The target was a YfbM family protein.

Target sequence: MSLYFHLRAVPPPALRNSATWFQRLFEDDWDTVRRRLDRHLDEMLDQRYADQHALYAGQAQDGPQADVVLGGRPVTHPVPEHPPFLILTAAQVTRVADYLGSTGFETLWRALPATAPPEPEVHSILAAAHRDLTAFYTRTAKYGDAVVKCLLR

Starting binder: MSEKEREALERVERLFEELKEAIKSGASAEEILRIARELKDAAGELLEASEAGTENRQRAKRVSFKASSVIDQGGGIPYKRFTANQ

Every structure and binding outcome here was predicted by computation, and none was measured.

## Round 1: Q58A

We begin on the binder's third helix, where Q58 hydrogen-bonded to the side chain and backbone of target D42. In simulations, Q58A was predicted to bind more favorably than the starting design, and it became the reference, the design to beat.

Alanine only grazed D42, but binder F65 gained packing against target L152, and binder A84 against target E27. Perhaps those contacts outweighed the lost hydrogen bonds.

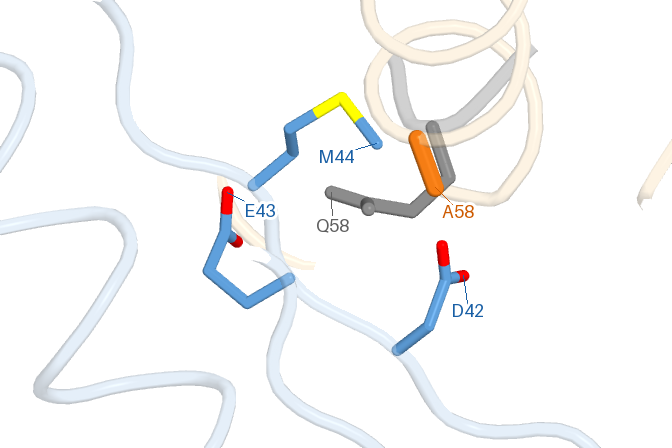
Q58A beside target D42, E43 and M44, with the old side chain gray, the new one orange and target residues blue. Only one of the repeated predictions is pictured each time, with dashes for its possible hydrogen bonds; only those that persist from model to model count as bonds in the text.

## Round 2: A58I/R62D/F65L/A84T

Binder A58 brushed target D42, binder R62 salt-bridged it, and binder A84 touched target E27. Binder F65 nestled among target Y4, M44, L152 and R153. These substitutions were expected to weaken the complex greatly and were dropped.

Isoleucine packed against target D42 and E43, but the salt bridge vanished and leucine reached only target Y4. Either loss could have mattered.

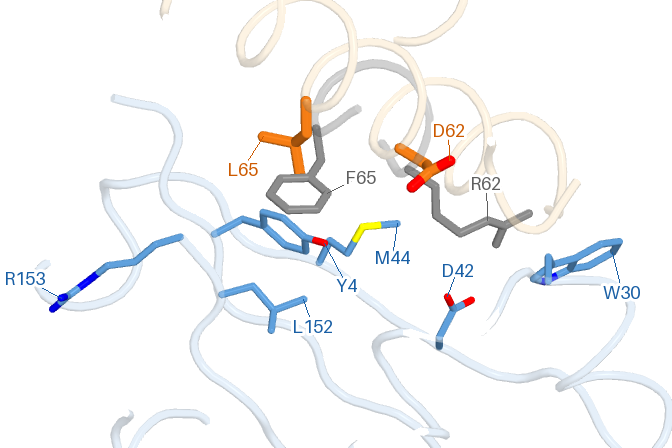
F65L and R62D with target Y4, W30, D42 and M44.

## Round 3: A52M/R57F/K61R/T83V

Binder A52, R57 and K61 all met target D132, the latter two through salt bridges, while binder T83 skimmed target D29 and W30. The predicted consequence for complex formation was a large loss.

The variant could not be placed reliably, so its contacts offered no explanation.

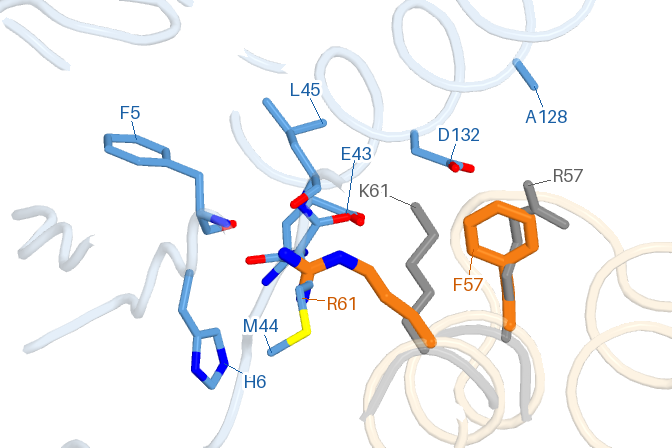
K61R and R57F laid onto the earlier design's pose, near target E43, M44 and D132.

## Round 4: S69Q

S69, on the binder's third helix, had no lasting contact with the target. The prediction marked S69Q as probably a better binder, and it became the reference.

Glutamine hydrogen-bonded to the backbone of target R153, presumably spanning a gap too wide for serine.

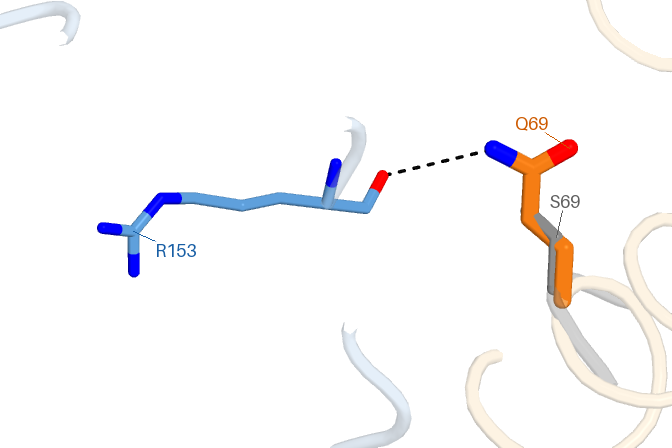
S69Q beside target R153.

## Round 5: L19A/A49V/A58R/S68N

Binder L19 and A49 made no steady target contact. Binder A58 grazed target D42, and binder S68 grazed target S2 and Y4. The variant was predicted to associate more readily than the reference, and all four substitutions were carried forward.

Arginine packed against target L41 and salt-bridged D42, while asparagine hydrogen-bonded to target Y4. Binder R81 and N85 also gained hydrogen bonds, though K40 and G53 lost theirs. A positive charge plausibly suited this acidic patch, but no single substitution can take the credit.

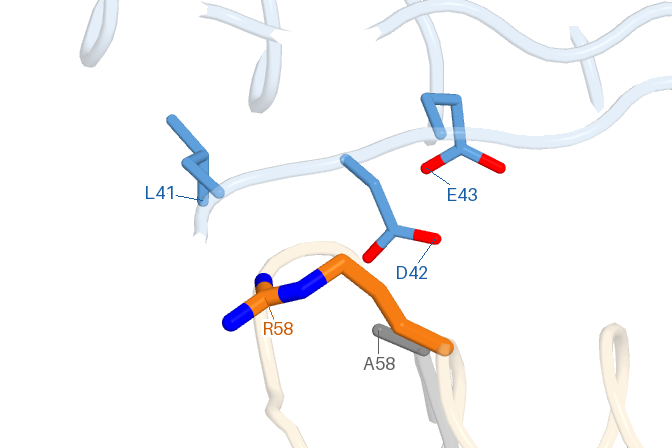
A58R with target L41, D42 and E43.

## Round 6: K61Y

Binder K61 salt-bridged target E43 and D132 and hydrogen-bonded to the backbone of target M44. Against the reference, K61Y lost heavily on predicted affinity.

No dependable pose emerged. The likely problem was that a bulky, neutral ring could not replace a flexible positive charge between two acids.

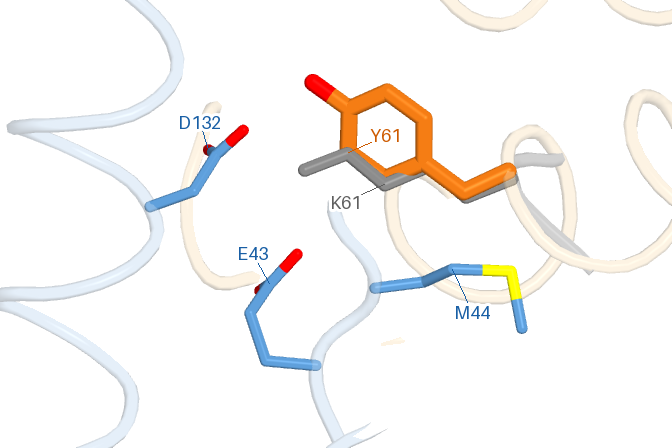
K61Y laid onto the earlier design's pose, near target E43, M44 and D132.

## Round 7: R62Q

Next door, binder R62 lay against target W30 and salt-bridged target D42. In simulations, R62Q was predicted to bind less favorably than the reference.

Glutamine kept a hydrogen bond to D42 but gave up the charge pairing and the tryptophan contact, suggesting that polarity did only part of arginine's job.

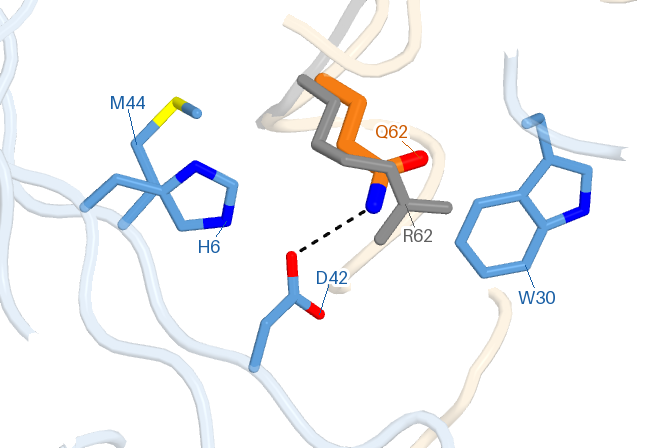
R62Q with target W30, D42 and M44.

## Round 8: R58N

Binder R58 also salt-bridged target D42, while resting against target L41. R58N was expected to weaken the complex.

Asparagine managed only a hydrogen bond to the backbone of D42. This single substitution supported the idea that arginine's reach and charge were useful here.

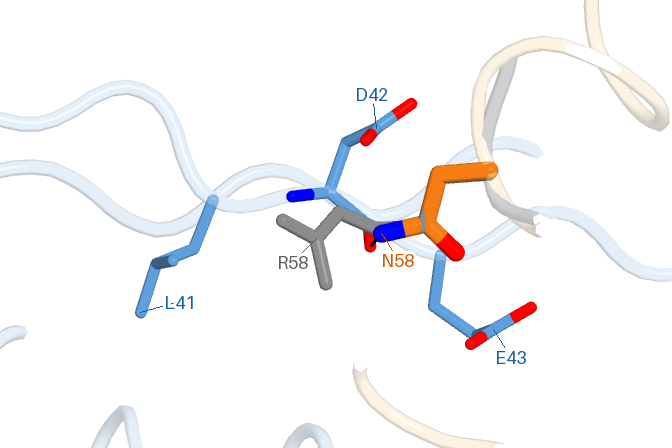
R58N with target L41, D42 and E43.

## Round 9: R58D/R62Y/F65V/I77F

This round replaced both binder arginines paired with target D42, the ring of binder F65 lying against target Y4, M44, L152 and R153, and binder I77, a loop residue without steady contact. The computed consequence was a large loss in binding.

Aspartate put negative charge beside target D42 and E43, tyrosine kept only the contact with target W30, and valine fell short of L152 and R153. Repulsion and thinner packing probably both contributed.

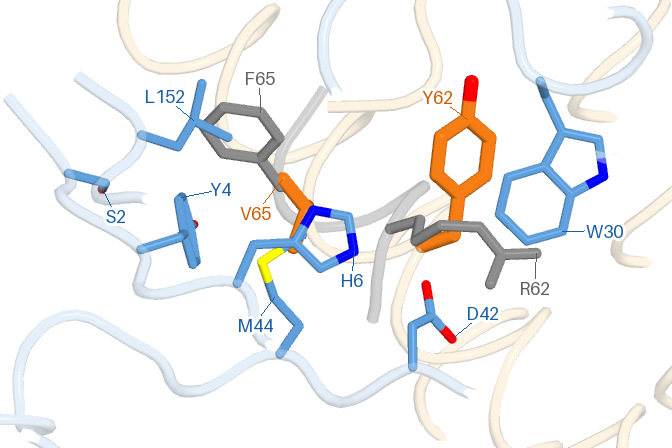
F65V and R62Y with target Y4, W30, D42 and M44.

## Round 10: A52P/R62E/F65V/R81N

Binder A52 rested on target R131 and D132, and binder R81 hydrogen-bonded to the backbone of target R153. Binder R62 and F65 held their familiar salt bridge and packing. By prediction, this was probably a far worse binder.

The pose shifted, the bonds from positions 62 and 81 disappeared, and valine covered less surface. Glutamate seemed ill suited to target D42, though its effect was not isolated.

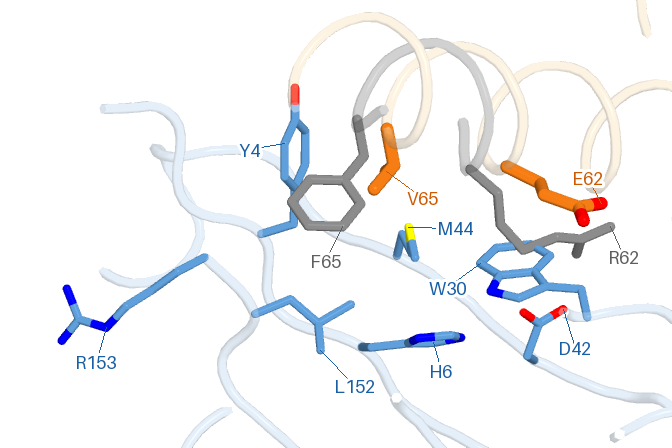
F65V and R62E with target Y4, W30, D42 and M44.

## Round 11: R57W/R62K/F65T/A84F

Binder R57 and R62 paired with target D132 and D42, respectively. Binder F65 covered the patch around target Y4, and binder A84 touched target E27. The variant was predicted to associate far less readily than the reference.

Without a trustworthy pose, the loss could not be traced to particular contacts.

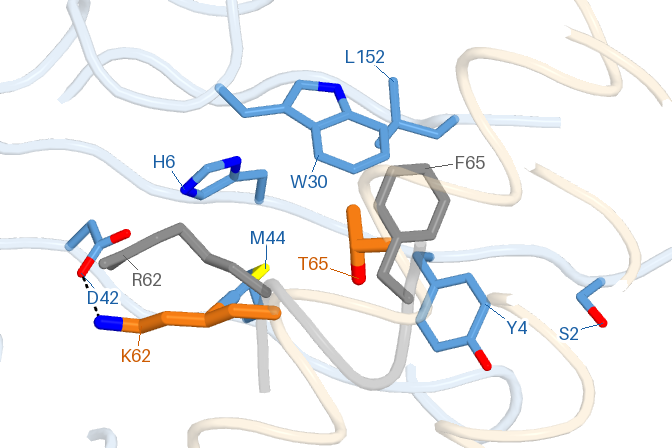
F65T and R62K with target Y4, W30, D42 and M44.

## Round 12: R62I

Here binder R62, the partner of target W30 and D42, changed alone. Against the reference, R62I lost by a wide margin on modelled affinity.

Isoleucine packed against target M44 instead, and binder R58 ended up near the like charge of target R8. Recall that glutamine cost less, perhaps because it still engaged D42.

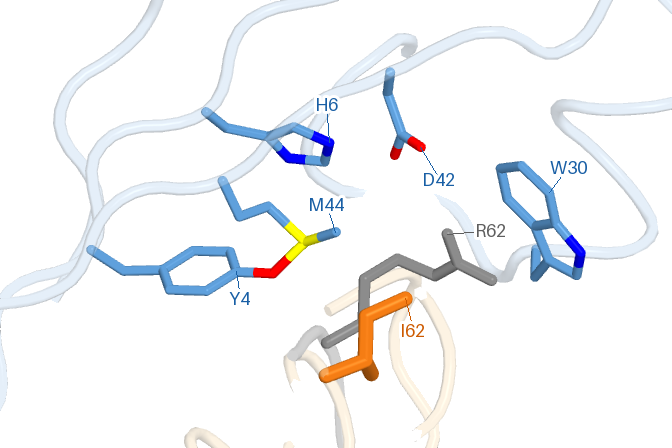
R62I with target W30, D42 and M44.

## Round 13: R57F

Binder R57 leaned on target D132 and formed a salt bridge with it. R57F was expected to weaken the complex severely.

Phenylalanine hardly reached target R131 and D132, and binder N68 lost its hydrogen bond to target Y4. The aspartate apparently needed a charged partner.

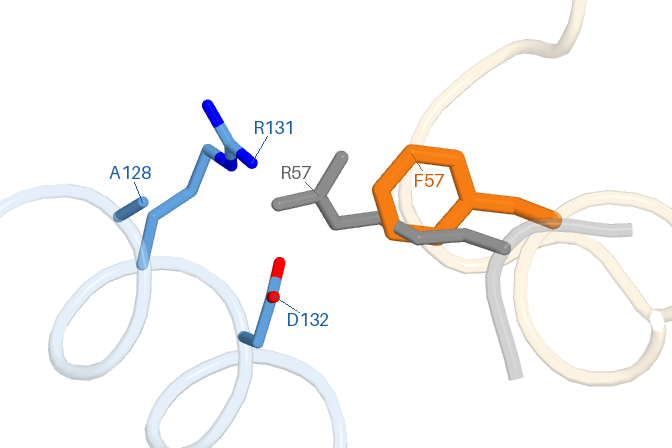
R57F with target A128, R131 and D132.

## Round 14: K61N/F65V/N68Q/D72N

Along the third helix, binder K61 bridged target E43 and D132, binder F65 and N68 met target Y4, and binder D72 hydrogen-bonded to target S2. In simulations, the variant was predicted to bind far less favorably than the reference.

The pose moved. Binder N61 offered hydrogen bonds in place of salt bridges, positions 68 and 72 lost their hydrogen bonds, and binder R58 released target D42. Weaker charge pairing was one plausible cause.

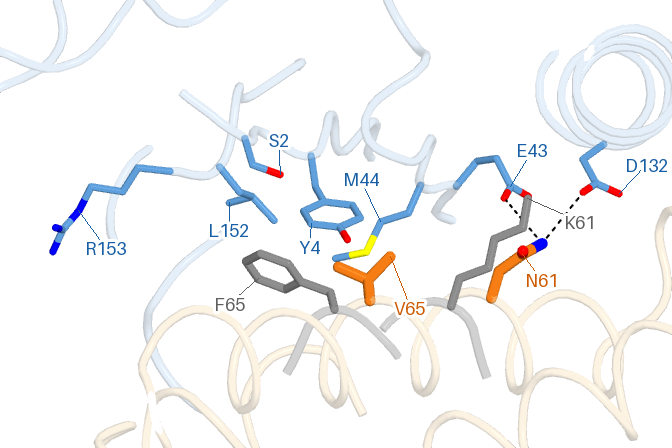
F65V and K61N with target Y4, E43, M44 and D132.

## Round 15: R58F

Back at binder position 58, arginine touched target L41 and paired with target D42. The predicted consequence of R58F for complex formation was a large loss.

The ring packed broadly, against target H6, W30, D42, E43 and M44. Yet D42 lost its salt bridges to both binder positions 58 and 62, and the extra packing apparently could not compensate.

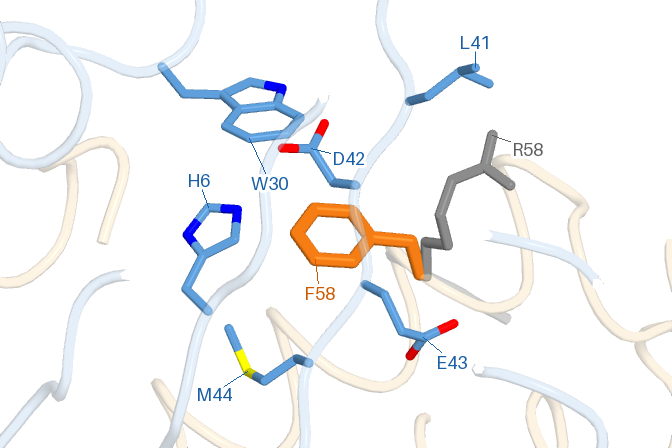
R58F with target H6, W30, D42, E43 and M44.

## Round 16: S64F/D72Y/R81D/N85Y

Binder S64 skimmed target Y4. Binder D72 and R81 hydrogen-bonded to target S2 and R153, respectively, and binder N85 to target H6, D28 and W30. The prediction pointed to a much worse binder.

Positions 64 and 81 now made no lasting contact, and both tyrosines merely packed. The missing hydrogen bonds were a likely, shared cause.

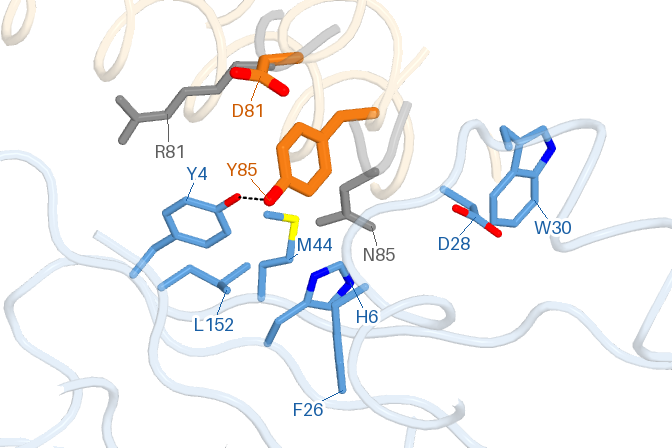
N85Y and R81D with target H6, F26, D28 and W30.

## Round 17: A52D/R62K/F65I/Q69A

Binder A52 touched target R131 and D132, binder R62 engaged target W30 and D42, and binder F65 and Q69 both reached target R153. The variant was computed to associate far less readily than the reference.

Aspartate salt-bridged R131 but sat near the like charge of D132. Lysine kept the bridge to D42 without touching W30, and neither isoleucine nor alanine reached R153. These costs may have added up.

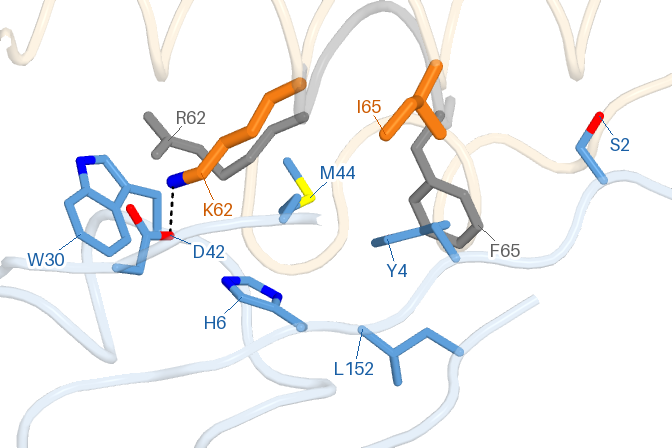
F65I and R62K with target Y4, W30, D42 and M44.

## What the predictions favor

The best design came from round 5. It carried L19A/A49V/Q58R/S68N/S69Q relative to the start and was predicted to bind far better.

Final binder: MSEKEREALERVERLFEEAKEAIKSGASAEEILRIARELKDAAGELLEVSEAGTENRRRAKRVSFKANQVIDQGGGIPYKRFTANQ

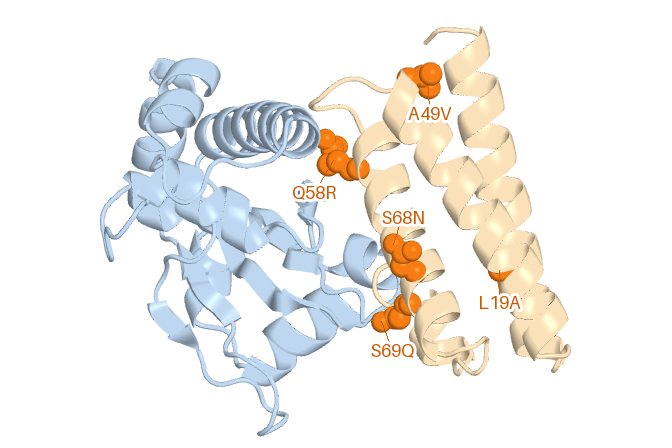
The final complex, with the target pale blue, the binder pale orange and side chains that differ from the start as orange spheres.

So what does this target want? The predictions favor a positively charged face on the binder's third helix: R57 and K61 toward target D132, with the lysine also reaching target E43, and binder R58 and R62 toward target D42. Single substitutions support each of these four positions.

They also appear to favor a broad aromatic ring at binder position 65, spanning target Y4, M44, L152 and R153, and hydrogen-bonding side chains at binder positions 68, 69, 72, 81 and 85. Of these, only position 69 was tested alone, where glutamine beat serine.

The predictions argue against placing acids opposite the target's acidic patch and, most clearly, against trading a salt bridge for an aromatic or hydrophobic side chain, even one that touches more of the target.